The starting design is a 121-residue nanobody (VHH) that sits against a bacterial SnoaL-like domain-containing protein, with all three of its CDR loops meeting a patch formed by a helix and the neighbouring loops and strands. All structures and binding effects described here come from computer modelling, and none has been measured.

Target sequence: MSQPTSPFSTLARRYLEVFNAGDATRRRALIERLFTPEATYTDPLGSVAGWDGIDTFVAGAQRQFAGLSFELGGQVDGHNHIARFQWRLGQGGASEPVVIGFDVIVTEGERISAVYGFLDKVPA

Starting nanobody: QVQLVESGGALVQPGGSLRLSCAASGFIKKNETMRWYRQAPGKEREWVAYILILLNYKSYEDSVKGRFTISRDDARNTVYLQMNSLKPEDTAVYYCAKFPFGATSFGDASWGQGTQVTVSS

Structure prediction before any mutation:
Amino acid sequence: MSQPTSPFSTLARRYLEVFNAGDATRRRALIERLFTPEATYTDPLGSVAGWDGIDTFVAGAQRQFAGLSFELGGQVDGHNHIARFQWRLGQGGASEPVVIGFDVIVTEGERISAVYGFLDKVPA
Amino acid sequence: QVQLVESGGALVQPGGSLRLSCAASGFIKKNETMRWYRQAPGKEREWVAYILILLNYKSYEDSVKGRFTISRDDARNTVYLQMNSLKPEDTAVYYCAKFPFGATSFGDASWGQGTQVTVSS
């Protein structure tokens, strides 16, 4: 199944790449490229701001979910300056996801200025 | 400060089962983890299992997968470690700990005093 090429789909994939980047230098470079300097990020695990806040939060998530990766769970739906998409956290491929989440991103130009994350499915 | 008290450690034969309990006497944030570690004589303290409270996400060290199960009783503010098919190499002092989100440093955690598990015939 191929995904349509769109600015929001590209942005969502790059966004998830931040969570999957194991190298701290690469992760920080991705964050600075993808987020505005004052960007905010909020999900049920925490609420942070700025590149430093986001970097620290993502590093914590990576340590917490070591061995798992994030991937898009479906189509990215966006308009104007917002987009929404589902993501899956798991071992990837055909494996069942451990967590399914749903994020809304807000853009300023080609960068993300805010993220609002929610959880659709957690382990029982 | 949260106080953690482990119980349930005992002497048991190989192949046996035990359930350890960790009672917490304080507030545990939803994004924190409750964890079990163990320390055998002459060895470093090693991670066994954890549960991330908010997500009910559970993870286990490879050598205990399928034999040990971590769980939580919110009403009793207690975390359990069910240990089945016990082996002599599971002999250790078992510690309960509370870690802030994403933390791995032992100094960031609150620790219980430990409970001795001995697996021997």

Residues are numbered sequentially along each chain, with no antibody scheme applied. In CDR1, Asn31 lies against target Leu45 and hydrogen bonds to its backbone. In CDR2, Leu52, Leu54, Leu55 and Tyr57 cover a nonpolar surface made of target Pro44, Leu45, Phe65, Leu68, Val98, Leu119 and Val122. Binder Tyr50 hydrogen bonds to the target backbone at Gln64, as binder Asn56 does at Pro123 and Ala124. In CDR3, Phe101 rests among target Leu45, Phe57, Gly60, Ala61 and Gln64, while the backbone of Gly102 bonds to target Arg63 and Gln64. Each mutant is built from and compared with the template, meaning the best design so far.

With threonine 33 to valine applied in CDR1, binding to the target is predicted to be enhanced. Threonine only grazes target Gln64, whereas valine, with a methyl in place of the hydroxyl, packs against it. Binder Asn31 and Leu52 also gain contacts with Gln64, and Leu55 reaches target Val99, although Tyr50 loses its hydrogen bond and some other CDR2 packing lapses. A closer fit around Gln64 is a plausible source of the gain. This mutant becomes the template.

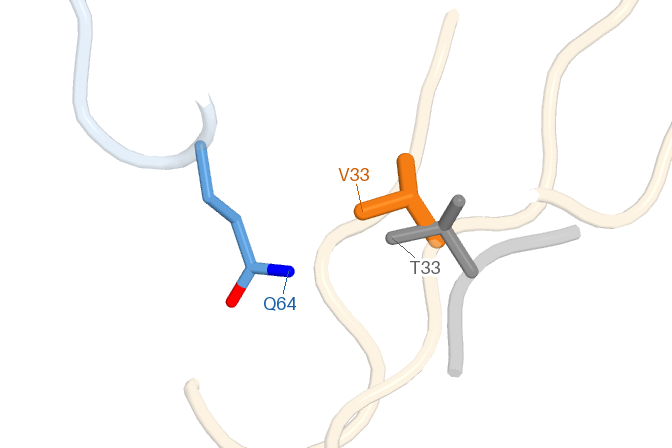
Threonine 33 to valine beside target Gln64, with the old side chain in gray, the new one in orange and the target in blue. Here and below, any dashes link polar atoms that lie close in one sampled model; the description keeps to bonds found in a majority of the models.

For phenylalanine 101 to asparagine in CDR3, the prediction is greatly reduced binding. The ring spans target Leu45 and the helix from Phe57 to Gln64, and without it the nanobody cannot be placed reliably on the target. A small polar amide probably cannot fill this largely nonpolar site. The template keeps Phe101.

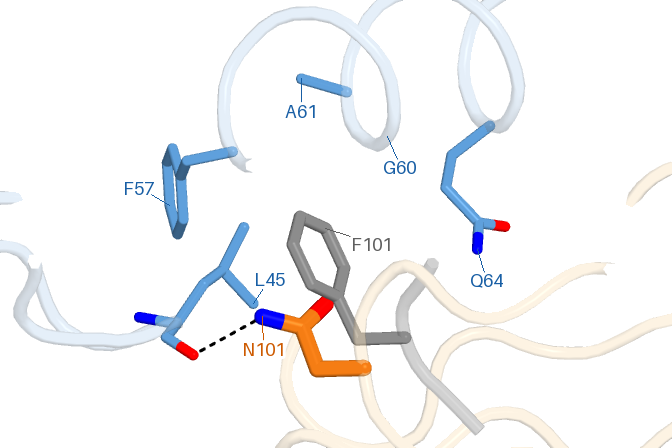
Phenylalanine 101 to asparagine among target Leu45, Phe57, Gly60, Ala61 and Gln64.

Put simply, asparagine 31 to phenylalanine is expected to make the binder hold the target far less tightly. In the template, this CDR1 residue packs against target Leu45 and hydrogen bonds to both Leu45 and Gln64. The mutant has no convincing bound arrangement, so the cause must be inferred, but a phenyl ring may be too large for the space beside Leu45. Asn31 stays.

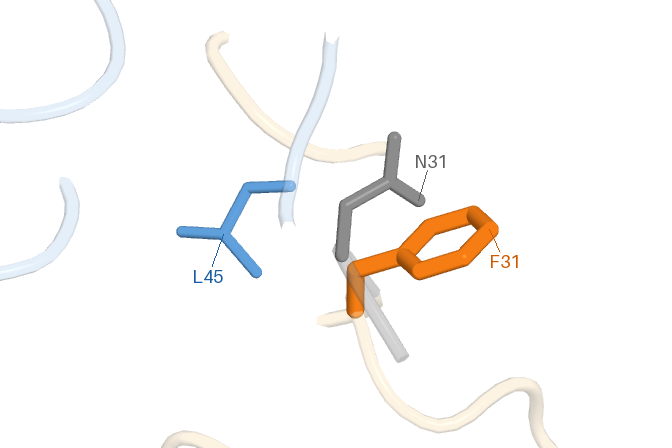
Asparagine 31 to phenylalanine next to target Leu45.

With glycine 102 to aspartate in place in CDR3, the binder roughly matches the template in predicted binding. The backbone hydrogen bond to target Arg63 survives, but the new carboxylate forms no salt bridge with that arginine. Around target Gln64, binder Tyr50 regains contacts while Asn31, Val33 and Leu52 give theirs up. The exchange appears to be about even, and the substitution is not adopted.

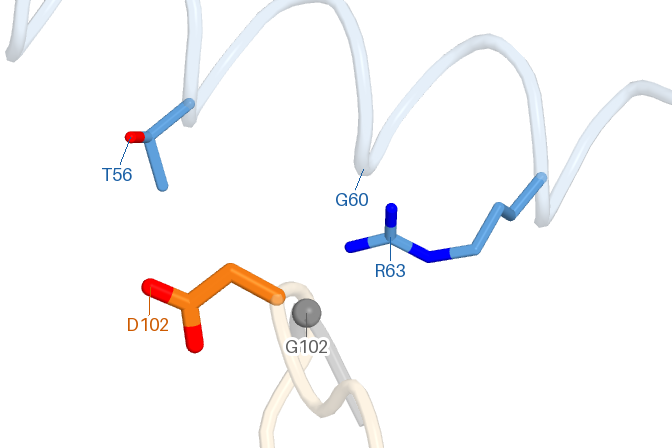
Glycine 102 to aspartate with target Thr56, Gly60 and Arg63.

Leucine 54 to glutamate may, by the prediction, render the binder far weaker than the template. This CDR2 leucine lies against target Pro44, Leu45 and Leu119, and the mutant finds no dependable position on the target. Those nonpolar neighbours offer a carboxylate little in return for the water it would shed, which probably accounts for the loss. Leu54 is retained.

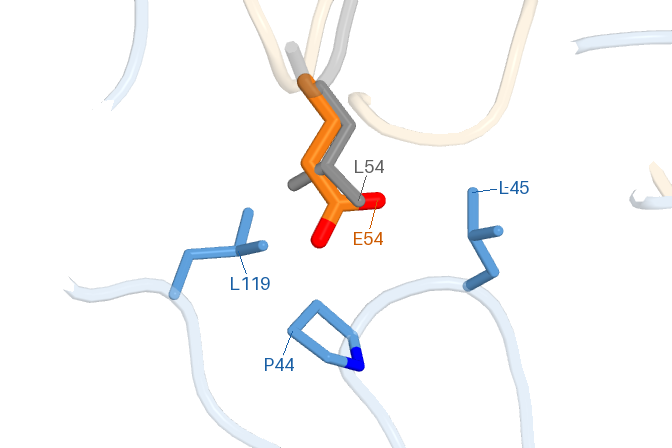
Leucine 54 to glutamate, overlaid on the template's pose, with target Pro44, Leu45 and Leu119.

When lysine 30 to valine is applied in CDR1, modelled binding is reduced. The lysine only brushes target Leu45, and the valine is just as loosely associated with target Pro44. Such marginal contacts do not explain the decline. The template keeps its lysine.

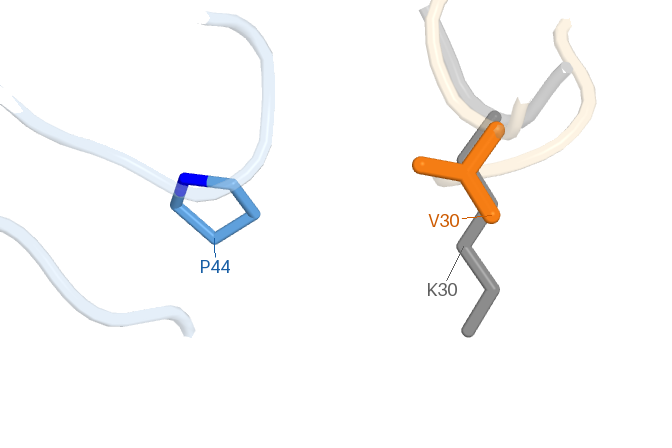
Lysine 30 to valine near target Pro44.

The next mutant combines glutamate 32 to arginine, leucine 54 to isoleucine, tyrosine 57 to lysine and phenylalanine 101 to arginine, and the prediction is a large loss of binding. In the template, Glu32 of CDR1 hardly meets target Gln64, but Leu54 and Phe101 occupy their nonpolar sites and Tyr57 of CDR2 covers target Leu68 and Val98. No reliable complex emerges for the mutant. Replacing two packed aromatic rings with positive charges is a likely burden, though the four effects cannot be separated. None is carried forward.

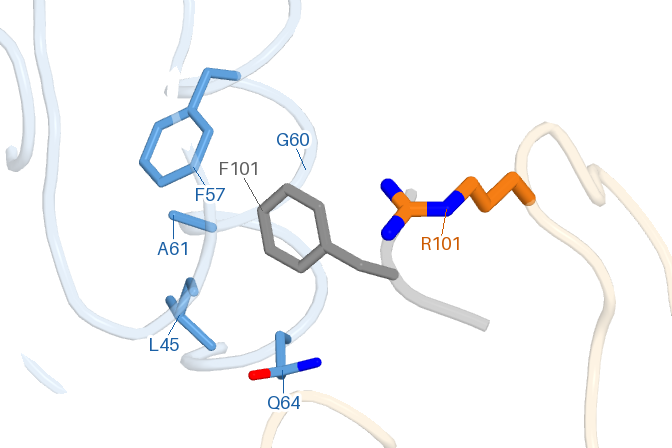
Phenylalanine 101 to arginine, overlaid on the template's pose, with target Leu45, Phe57, Gly60, Ala61 and Gln64.

In plain terms, leucine 52 to isoleucine, leucine 54 to alanine, glycine 102 to leucine and threonine 104 to isoleucine together make the predicted grip much looser. Beforehand, binder Leu52 packs against target Gln64 and Phe65, Leu54 covers the patch around target Leu45, and Gly102 and Thr104 both engage target Arg63. Afterwards, the nanobody's placement is uncertain. Trimming nonpolar surface from CDR2 and adding bulk to CDR3 could each disturb the fit, but no single substitution can be blamed. The template stands.

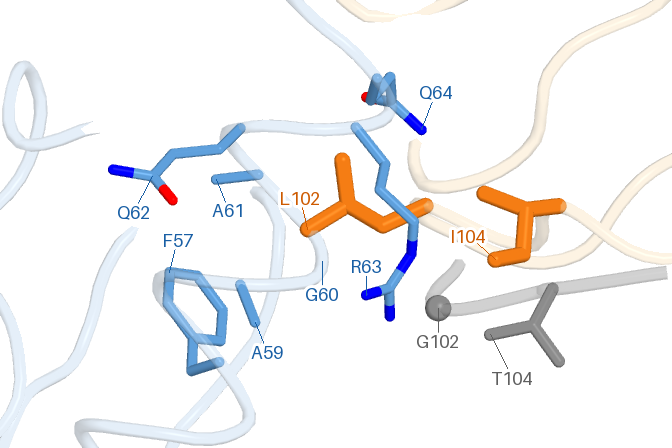
Glycine 102 to leucine and threonine 104 to isoleucine, overlaid on the template's pose, along target Phe57 and Ala59 through Gln64.

With asparagine 31 to leucine, valine 33 to serine, leucine 54 to serine and alanine 103 to lysine in place, the binder is computed to fall far short of the template. The first three positions ordinarily pack around target Leu45 and Gln64, while Ala103 in CDR3 just reaches target Arg63. The mutant yields no trustworthy structure of the complex. The serines remove nonpolar surface and the lysine may bring like charge near the arginine, although the share of each substitution is unknown. All four are set aside.

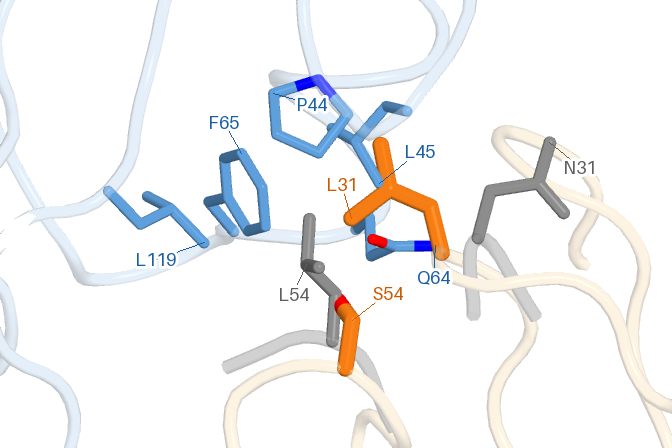
Asparagine 31 to leucine and leucine 54 to serine, overlaid on the template's pose, with target Pro44, Leu45, Gln64, Phe65 and Leu119.

Glycine 102 to glutamate is expected to leave the binder about as potent as the template. The backbone still bonds to target Arg63, and the longer acid now leans on target Thr56, again without a salt bridge. As with aspartate, binder Tyr50 recovers its hydrogen bond to target Gln64 while Asn31, Val33 and Leu52 lose contacts there. Position 102 seems to accept an acid without profiting from it, and glycine stays.

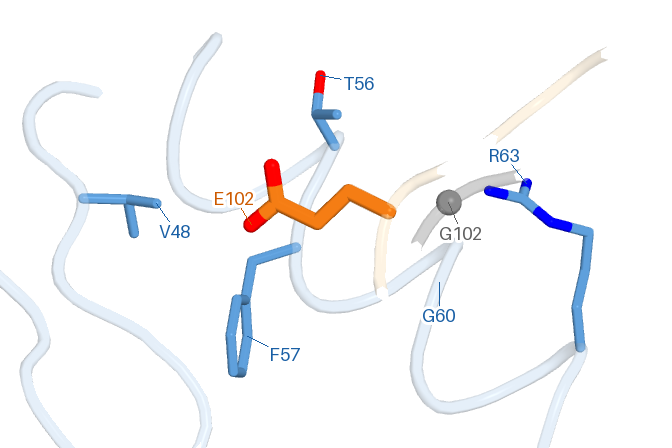
Glycine 102 to glutamate with target Val48, Thr56, Phe57, Gly60 and Arg63.

With asparagine 31 to valine applied, predicted binding is maintained. Valine preserves the packing against target Leu45 but makes neither of the asparagine's hydrogen bonds. Elsewhere, binder Tyr50 gains hydrogen bonds and packing with target Gln64, while Leu52 and Leu55 shed some packing. Set beside the phenylalanine result, this suggests that compact size matters more at position 31 than hydrogen bonding. The template is unchanged.

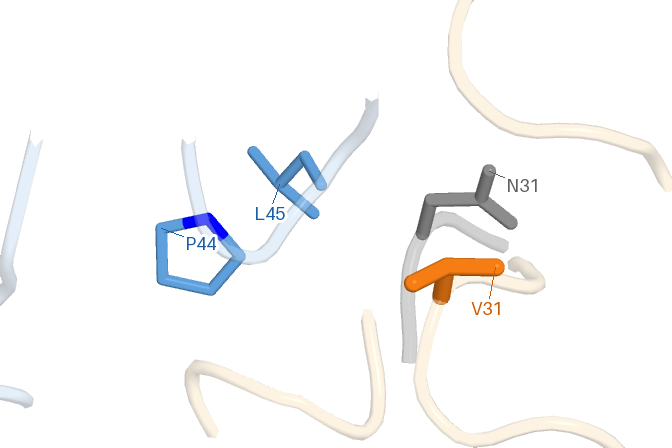
Asparagine 31 to valine beside target Pro44 and Leu45.

For tyrosine 50 to tryptophan in CDR2, the prediction is essentially no change in binding. The template's tyrosine only skims target Gln64, and the larger indole packs against it. Other CDR2 residues gain contact with target Leu45, Phe65 and Val122, but binder Asn31, Val33 and Leu52 lose their hold on Gln64. Contact appears to be redistributed with little net gain, and Tyr50 remains.

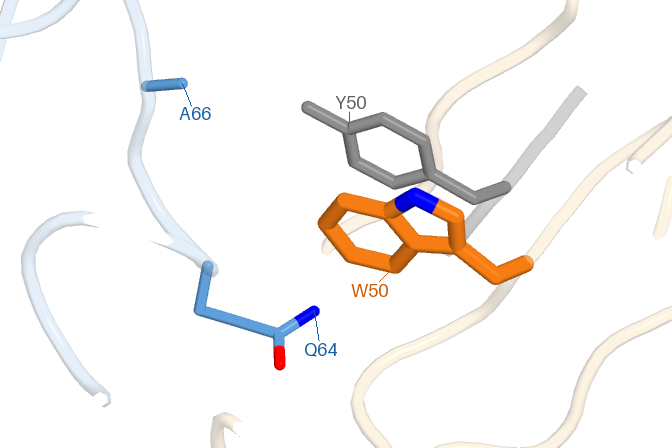
Tyrosine 50 to tryptophan with target Gln64 and Ala66.

Put simply, alanine 103 to tyrosine is predicted to make the binder hold the target more tightly. The alanine lightly touches target Arg63, yet the tyrosine has no persistent partner on the target, so its own contacts do not explain the gain. Binder Tyr50 regains its hydrogen bond and packing with target Gln64, Leu52 shifts from Gln64 to target Leu45, and Asn31 loses its bond to Gln64. Similar shifts occur in neutral mutants, which leaves the cause open. This mutant becomes the template.

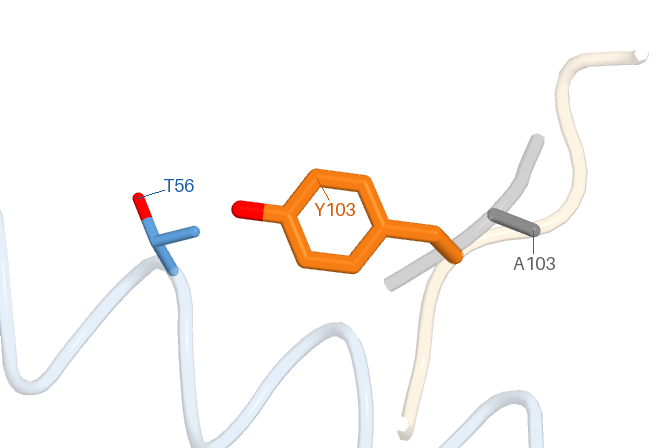
Alanine 103 to tyrosine, shown with target Thr56.

With phenylalanine 101 to glutamine in place, the binder is modelled to underperform the new template by a wide margin. Here the ring contacts target Leu45, Phe57, Ala61, Gln64 and Phe65, and its replacement leaves no well-defined complex. Glutamine is longer than asparagine but likewise fails to stand in, which points to a need for broad nonpolar surface. Phe101 is kept.

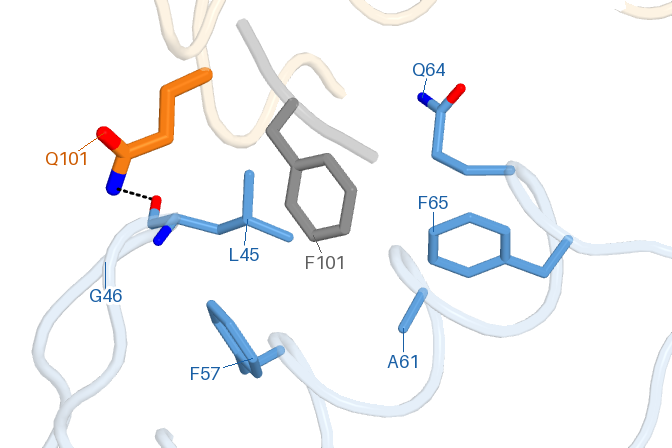
Phenylalanine 101 to glutamine among target Leu45, Gly46, Phe57, Ala61, Gln64 and Phe65.

Phenylalanine 99 to glutamate, glycine 102 to aspartate, tyrosine 103 to alanine and phenylalanine 106 to aspartate, all in CDR3, together render the binder more potent than the template in the prediction. None of the three outgoing aromatic residues has a lasting contact with the target. In the mutant, Glu99 forms a salt bridge with target Arg63, the backbone of Ala103 bonds to the same arginine, and Asp106 lies at its fringe. Asp102 packs against target Phe57, giving up the glycine's backbone bonds to Arg63 and Gln64.

Beyond CDR3, binder Arg35 gains a hydrogen bond to target Gln64 but comes close to the like charge of Arg63. Binder Asn31 loses its hydrogen bond to target Leu45, and Leu52 moves from Leu45 back to Gln64. Better charge pairing around Arg63 is a reasonable reading, although no mutant isolates Glu99 or Asp106, and Asp102 alone is neutral on an earlier template. All four substitutions enter the template, returning position 103 to alanine.

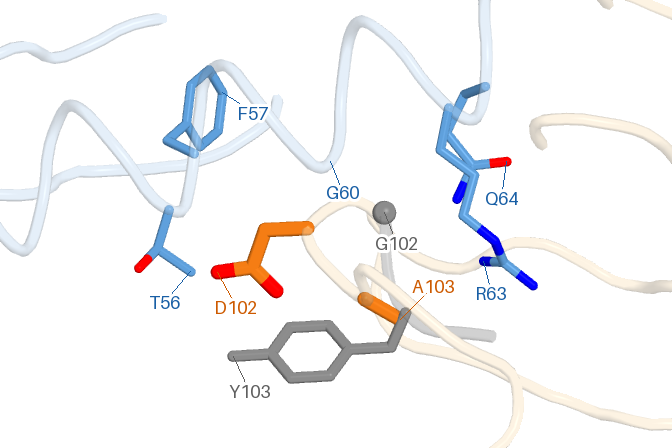
Glycine 102 to aspartate and tyrosine 103 to alanine with target Thr56, Phe57, Gly60, Arg63 and Gln64.

With asparagine 31 to aspartate applied, binding is expected to stay about the same. The two side chains are nearly identical in shape, and both simply rest against target Leu45. Binder Glu99 gains a hydrogen bond to target Gln64, while binder Asn56 loses one to the backbone of target Pro123. The result again fits a position governed mainly by size, and the template keeps Asn31.

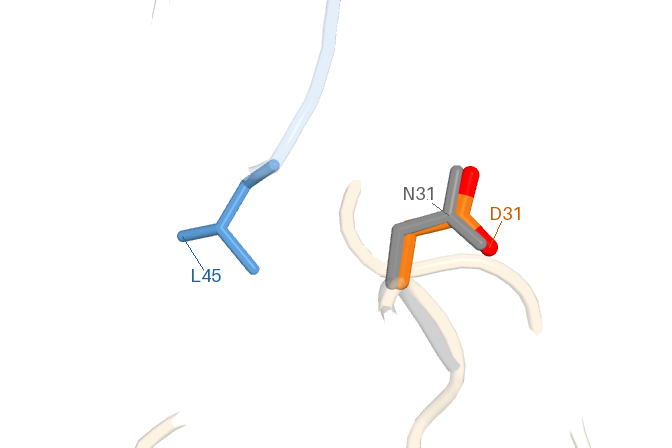
Asparagine 31 to aspartate next to target Leu45.

The best design overall differs from the start by threonine 33 to valine, phenylalanine 99 to glutamate, glycine 102 to aspartate and phenylalanine 106 to aspartate. Its predicted binding is far better than that of the starting design, and its interface is modelled with confidence.

Final nanobody: QVQLVESGGALVQPGGSLRLSCAASGFIKKNEVMRWYRQAPGKEREWVAYILILLNYKSYEDSVKGRFTISRDDARNTVYLQMNSLKPEDTAVYYCAKEPFDATSDGDASWGQGTQVTVSS

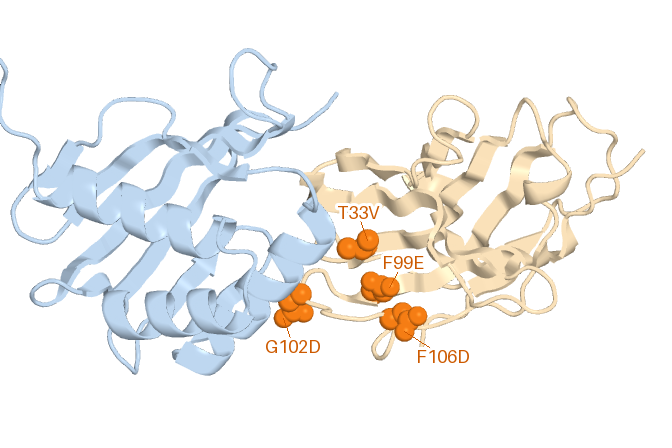
The whole final complex, with the target in pale blue, the binder in pale orange and the side chains that differ from the start as orange spheres.

Against this target, the predictions favor a nonpolar core with polar partners for the helix residues Arg63 and Gln64. The core calls for a large hydrophobic side chain such as phenylalanine at binder position 101, between target Leu45 and the helix, and a leucine at 54, against target Pro44 and Leu45. Binder Leu52, Leu55 and Tyr57 extend this cover around target Phe65, and Asn56 bonds to the end of the target chain, although none of these is tested alone. Beside target Gln64, valine is preferred to threonine at binder position 33, and either tyrosine or tryptophan serves at 50. Around target Arg63, the favored CDR3 is acidic, with Glu99, Asp102 and Asp106 taken as a set and Glu99 supplying the salt bridge. Binder position 31 suits a compact residue such as asparagine, valine or aspartate. The predictions argue against a polar amide at 101, an acid at 54, a bulky ring at 31 and, less strongly, valine in place of Lys30.